# Designing a minibinder for uroporphyrin-III methyltransferase

The target is uroporphyrin-III methyltransferase from Alicyclobacillus, or possibly one domain of it. Its site combines a hydrophobic patch, a neighbouring helix and a loop bearing charged residues.

Target sequence: MTISIKRIYTPIDKTDGFRVLVDRLWPRGISKDNARLDMWAKELAPSTELRTWFHANTNEFAQFRERYRAELLSSEEARETMHQLERMAAAGPVTLLYSSRFEPENNASVLAELIQEKTFEPPCDDV

Starting binder, 63 residues: QEYEEESEEERRERIRKFFRNFLEYLKKHGLLNKKPLEDFAKKFGPRMRELFLEVLEEFFKEQ

The two are predicted to dock like this:
């Protein structure tokens, strides 16, 4: 399974594979055409409330990570999308794009970790 | 050179291969279902949705 994270402002490379934006808001300073985005998965972005809280509490990444994972796992839509991204990543490269300048303390890092753990369940089934 | 820049035709071919690999993976694992995949395609941008649905139709015709 090949899943990577990459800042959306980093030059595009064909090795990125399937390019998925995981921020809620469109990044400033880049056009849709230049981004060459294949999918915009807003349902995988942190809630506005959590993002705002973390901006005011940047030293609390561990709490951000815990709360963001809980948001993802409590959302049926998010779980279904993560599951499909996992399956796509098994078939070829998938890159999660984000705009934050912080690494590894960002939403894309947490999301990639969760998908790679294979610990989330598909909707309605646990086997 | 091909490593520096990818033409639009080359990009479409690469993505078509990616989508076919994805559908083959789903088939291999008993997860290939047309309607759920058509619903999933709604999350793509218009150009990628069109391409995915084209590949999906071709793939199912081959089955």
């Amino acid at each position: 399974m090949t899943i990577s994270i990459k800042r959306i402002y980093t030059p595009i490379d064909k090795t990125d594979g399937f390019r998925v934006l995981v921020d809620r808001l469109w990044p400033r300073g880049i056009s849709k055409d230049n981004a060459r985005l294949d999918m915009w998965a807003k349902e995988l972005a942190p809630s506005t409330e959590l993002r705002t809280w973390f901006h005011a509490n940047t030293n609390e990444f561990a709490q951000f990570r815990e709360r963001y994972r809980a948001e993802l796992l409590s959302s049926e839509e998010a779980r279904e999308t993560m599951h499909q991204l996992e399956r796509m990543a098994a078939a070829g490269p998938v890159t999660l794009l984000y705009s934050s300048r912080f690494e590894p303390e960002n939403n894309a890092s947490v999301l990639a970790e969760l998908i790679q753990e294979k610990t989330f369940e598909p909707p309605c089934d646990d086997v | 050179q091909e490593y520096e820049e990818e033409s639009e035709e080359e990009r479409r071919e690469r993505i078509r291969k990616f989508f076919r690999n994805f559908l083959e993976y789903l088939k291999k694992h008993g997860l290939l279902n047309k309607k759920p995949l058509e619903d999933f395609a709604k999350k793509f941008g218009p150009r990628m949705r069109e391409l995915f649905l084209e590949v999906l139709e071709e793939f199912f015709k081959e089955q």

Structures and mutation effects alike are computed, not measured. Each round mutates the baseline, the best design so far. Residues belong to the binder unless marked as the target's.

## The polar rim and hydrophobic centre

Problem 1. How would D39K change the interaction with the target?

Solution. It is predicted to strengthen it, and is kept. Neither side chain on helix 2 makes a steady target contact. R14 gains a hydrogen bond to the backbone of target G17, but nothing local explains the result.

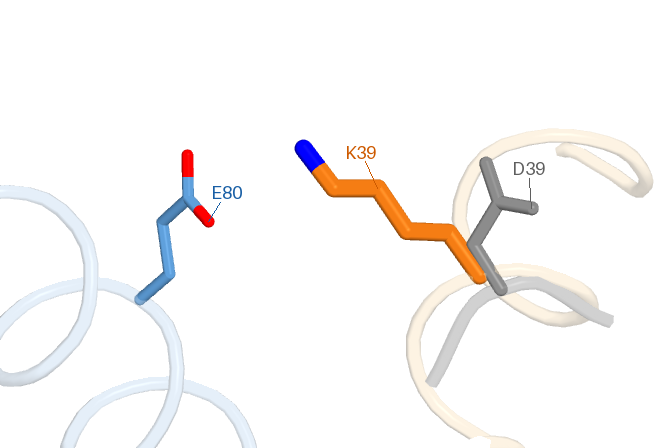
D39K with target E80, showing the old side chain in gray, the new in orange and the target in blue. The close-ups each come from a single predicted structure, whose polar contacts are dashed; the description keeps to bonds found in a majority of the models.

Problem 2. Is R11A/F18M/F22Y likely to gain or lose affinity?

Solution. A large loss is predicted, so the baseline stays. On helix 1, A11 gives up a salt bridge to target D38 and a hydrogen bond to target R36. M18 loses target M88, G92 and V94, while Y22 adds a hydrogen bond to target Q84. The losses plausibly dominate, though no mutation is isolated.

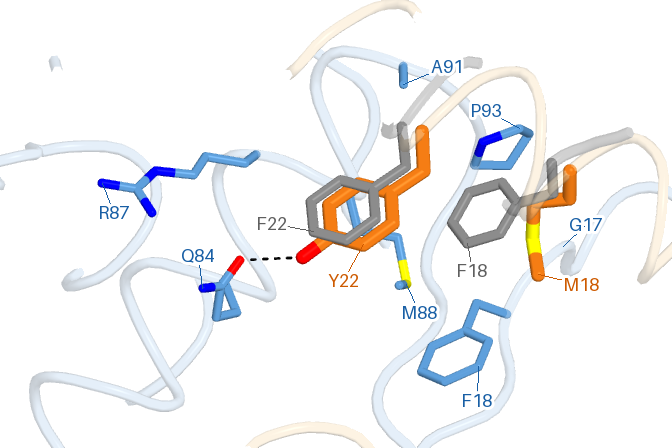
F18M/F22Y with target F18, Q84, R87 and M88.

Problem 3. Would swapping the baseline for R11Y/G45T improve our binder?

Solution. Yes, an improvement is predicted, and both carry forward. Y11 still rests against target R36 and replaces the salt bridge to target D38 with a hydrogen bond. In the loop after helix 2, where glycine made little contact, T45 packs against target L37 and D38 and hydrogen-bonds to their backbone. Either mutation could be responsible.

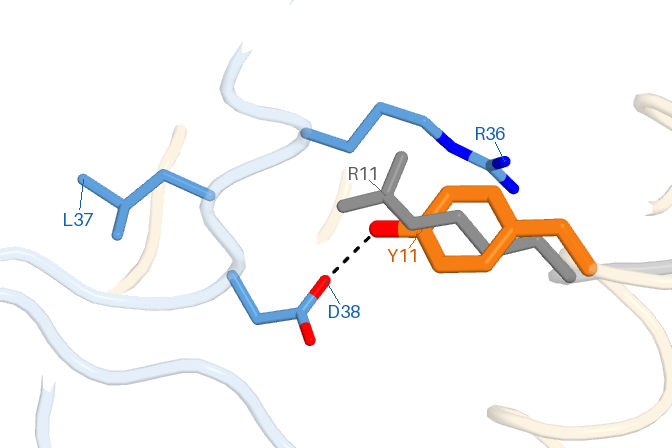
R11Y with target R36, L37 and D38.

Problem 4. After F22S/K39N, does the binder attach better?

Solution. No, predicted attachment is about as before, and the baseline stays. Serine gives up the ring's packing against target R87 and M88, while N39 has no steady partner. F40 gains contact with target T81, but the contacts do not clearly explain this tolerance.

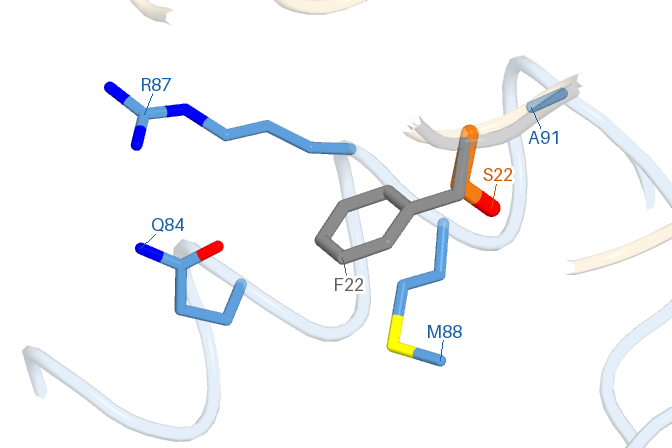
F22S with target R87, M88 and A91.

Problem 5. How would Y25M/F44V change the interaction?

Solution. It is predicted to weaken it greatly, and both are dropped. M25 on helix 1 keeps target R87 but loses target A90 and A91. Loop residue V44 only grazes target F18 and M39, which phenylalanine covered. Lost hydrophobic packing at either position may be the cause.

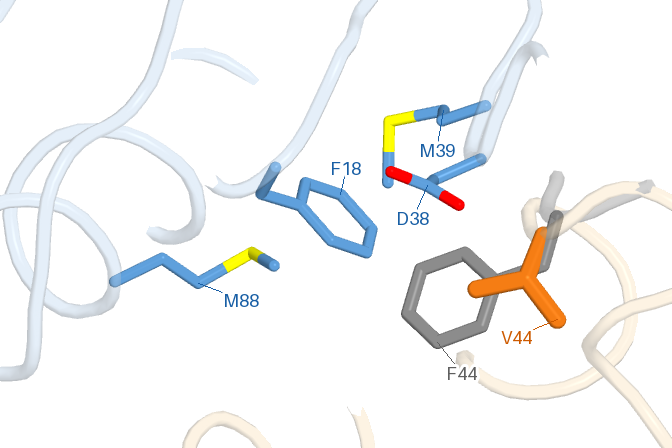
F44V with target F18, D38 and M39.

Problem 6. Is M48F likely to gain or lose affinity?

Solution. A large loss is predicted, so M48 stays on helix 3. The ring keeps contact with target D38 and adds target F18, yet binder F18 loses target V94, and E6 and Y11 lose target R36. The rigid bulk may displace its neighbours.

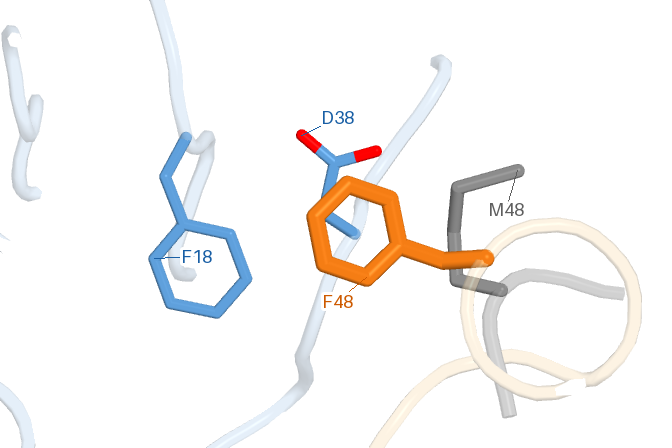
M48F with target F18 and D38.

Problem 7. Would adopting Y11L improve our binder?

Solution. No, the predicted change is lateral, and Y11 stays. Leucine still lies against target R36 but cannot hydrogen-bond to target D38, suggesting that this bond is dispensable.

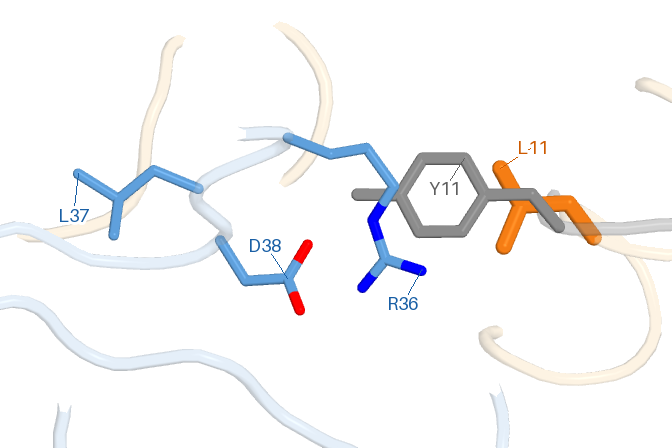
Y11L with target R36, L37 and D38.

Problem 8. After F18D, does the binder attach better?

Solution. No, it is predicted to attach less well, and F18 stays. The ring sits among target F18, M88, G92 and V94, whereas aspartate holds none of them. A short, charged side chain probably suits this nonpolar patch poorly.

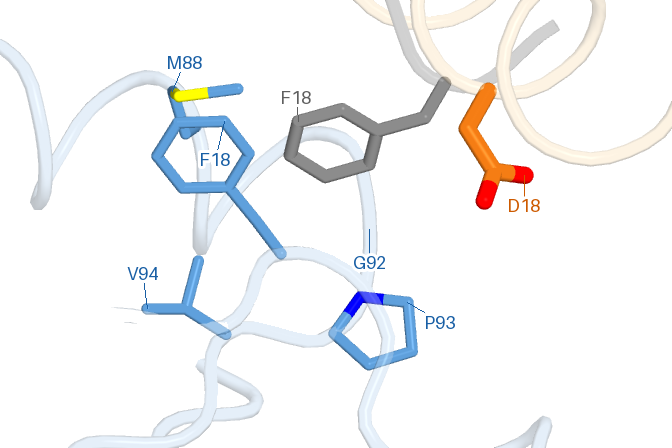
F18D with target F18, M88, G92 and V94.

## Between the target's helix and loop

Problem 9. How would E2P/F22Y/K43Q change the interaction?

Solution. It is predicted to strengthen it, and all three join the baseline. Y22 retains the ring's packing and adds a hydrogen bond to target Q84. On helix 2, Q43 trades salt bridges with target E43 and E77 for a hydrogen bond to target T81. Position 2 has no steady contact either way. The new hydrogen bonds may help, but credit cannot be assigned, and F22Y also appeared in round 2's setback.

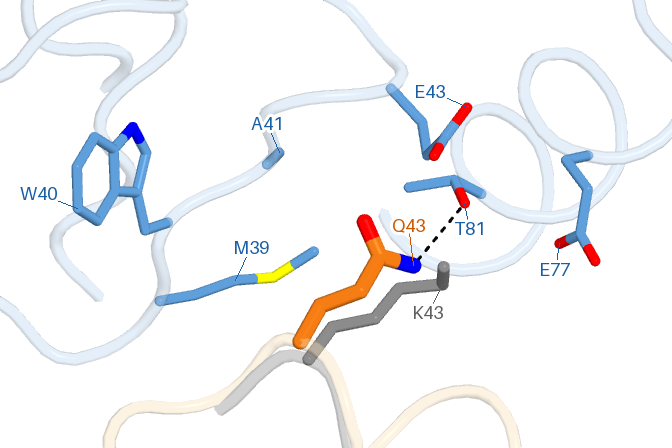
K43Q with target M39, W40, E43, E77 and T81.

Problem 10. Is E8N likely to gain or lose affinity?

Solution. Neither: predicted affinity holds, and E8 stays. Asparagine gives this previously unengaged helix 1 position a hydrogen bond to target R36, perhaps too exposed to water to matter.

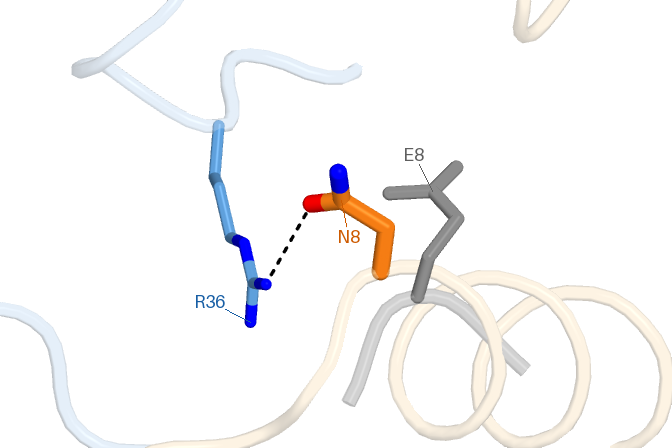
E8N with target R36.

Problem 11. Would adopting F44M improve our binder?

Solution. No, a setback is predicted, and F44 stays. Methionine keeps target F18 but loses target M39 and M88, while neighbouring T45 loses hydrogen bonds to the target backbone. The broad ring may both fill the patch and steady its own loop.

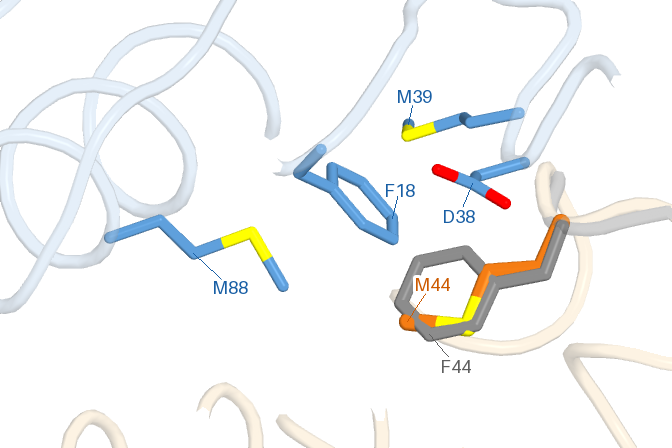
F44M with target F18, M39 and M88.

Problem 12. After L26E/F44N, does the binder attach better?

Solution. No, predicted attachment is far weaker, and both are dropped. E26 on helix 1 adds a salt bridge to its packing partner, target R87, but small, polar N44 only brushes the patch. Losing the ring is the likelier cause, given round 11.

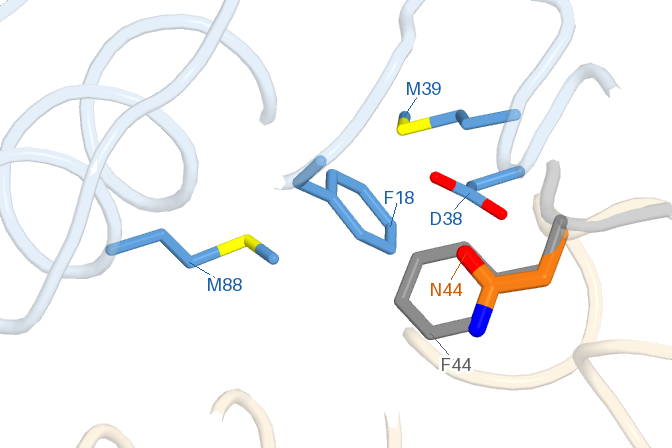
F44N with target F18, D38, M39 and M88.

Problem 13. How would L31I/Q43E/T45A change the interaction?

Solution. It is predicted to weaken it, so the baseline stays. Loop residue I31 still touches target R87. Binder E43 loses the bond to target T81 and brings negative charge near target E43 and E77. A45 keeps its backbone pairing with target D38 but lacks threonine's hydroxyl bonds. Repulsion, lost bonds or both could explain the result.

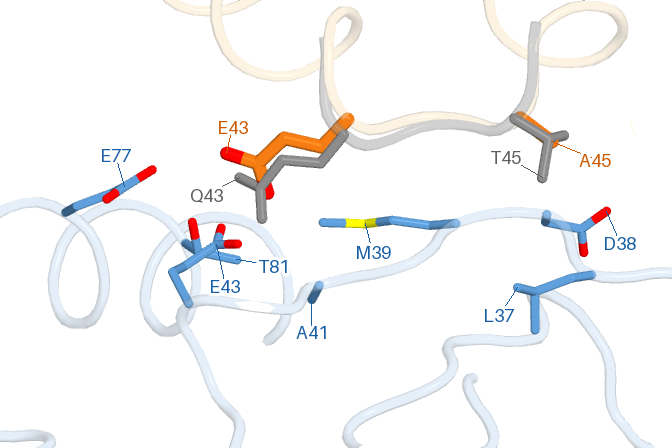
Q43E/T45A with target L37, D38, E43, E77 and T81.

## The flanks of the site

Problem 14. Is K39D likely to gain or lose affinity?

Solution. Neither: affinity is expected to hold, and K39 stays. Aspartate forfeits a salt bridge to target E80. Reversing round 1 has no clear cost here, so lysine's benefit may depend on the surrounding sequence.

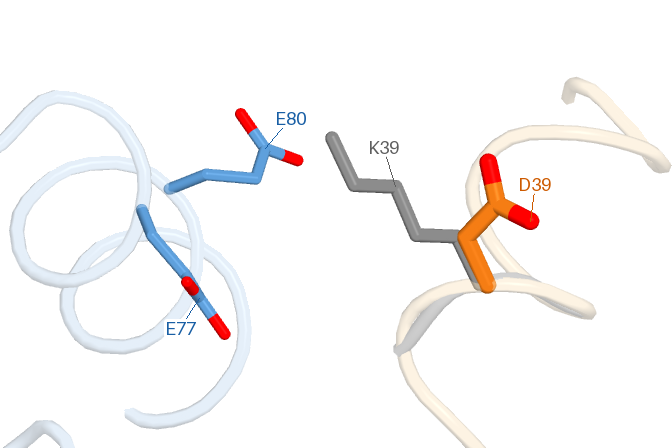
K39D with target E77 and E80.

Problem 15. Would adopting S7D improve our binder?

Solution. No, the predicted change is lateral, and S7 stays. Neither residue in the loop before helix 1 steadily touches the target, which probably explains the indifference.

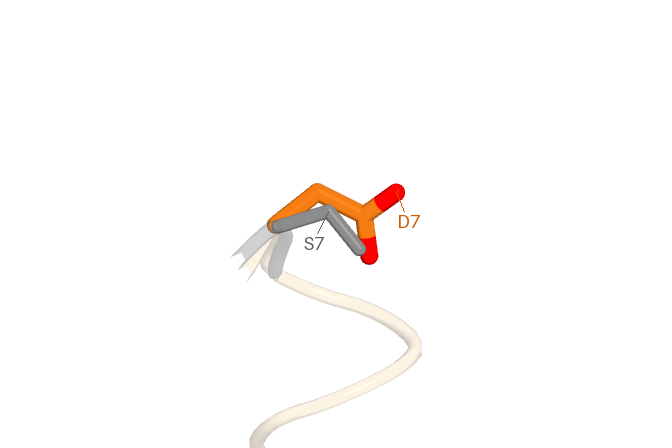
S7D, with no target residue close enough to draw.

Problem 16. After E8D, does the binder attach better?

Solution. No, modelled attachment is about as before, and E8 stays. Aspartate gains a salt bridge to target R36, but as in round 10, another polar contact there seems to add little.

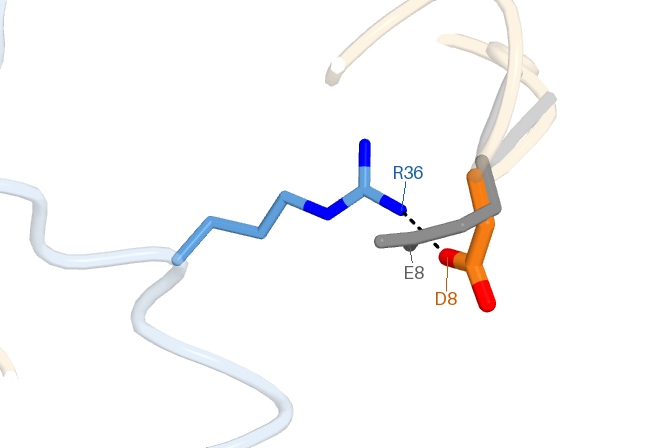
E8D with target R36.

Problem 17. How would Y25W change the interaction?

Solution. Little change is predicted, and Y25 stays. Tryptophan keeps target R87 and A90 and also reaches target A91. Tyrosine may already cover enough of this helix.

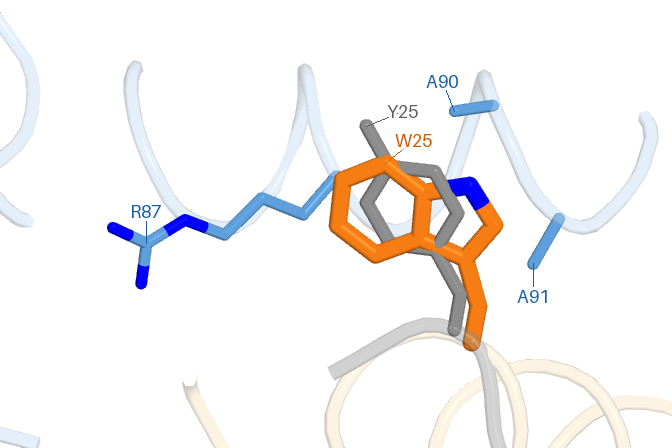
Y25W with target R87, A90 and A91.

Problem 18. Is Y11K/Y22W likely to gain or lose affinity?

Solution. Neither: predicted affinity holds, and the baseline stays. K11 replaces tyrosine's contacts with a salt bridge to target D38 and a hydrogen bond to the backbone of target R36. W22 preserves the packing and the hydrogen bond to target Q84. Both appear to be workable substitutes.

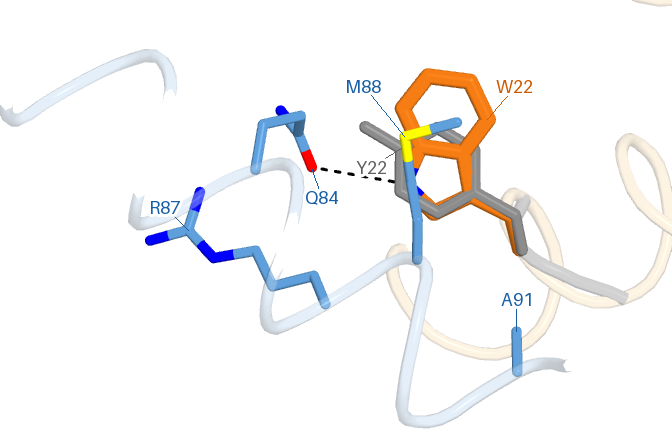
Y22W with target Q84, R87 and M88.

## The whole interface

The best design comes from round 9. It carries E2P/R11Y/F22Y/D39K/K43Q/G45T and is predicted to bind far better than the start, with a confidently modelled interface.

Final sequence: QPYEEESEEEYRERIRKFFRNYLEYLKKHGLLNKKPLEKFAKQFTPRMRELFLEVLEEFFKEQ

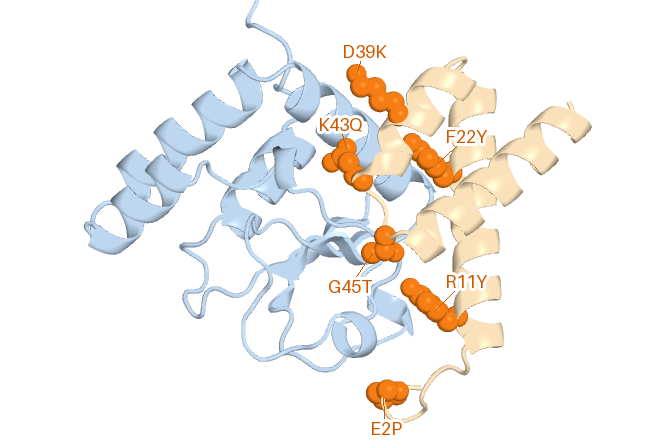
The final complex, with the target pale blue, the binder pale orange and mutated side chains as orange spheres.

The predictions favor phenylalanines at binder positions 18 and 44, covering the hydrophobic patch around target F18 and M88 alongside the untested F19 and F40. Beside them, they favor threonine at 45 to bond with the target's loop backbone and neutral glutamine at 43 to reach target T81, although neither was tested alone.

Aromatic residues at 22 and 25 fit the target's helix, though 22 also tolerates serine in one combination. Position 11 accepts tyrosine, leucine or lysine, and extra polar contacts from position 8 bring no clear gain. The predictions argue against aspartate at 18, nonaromatic replacements at 44, phenylalanine in place of M48 and, less certainly, negative charge at 43.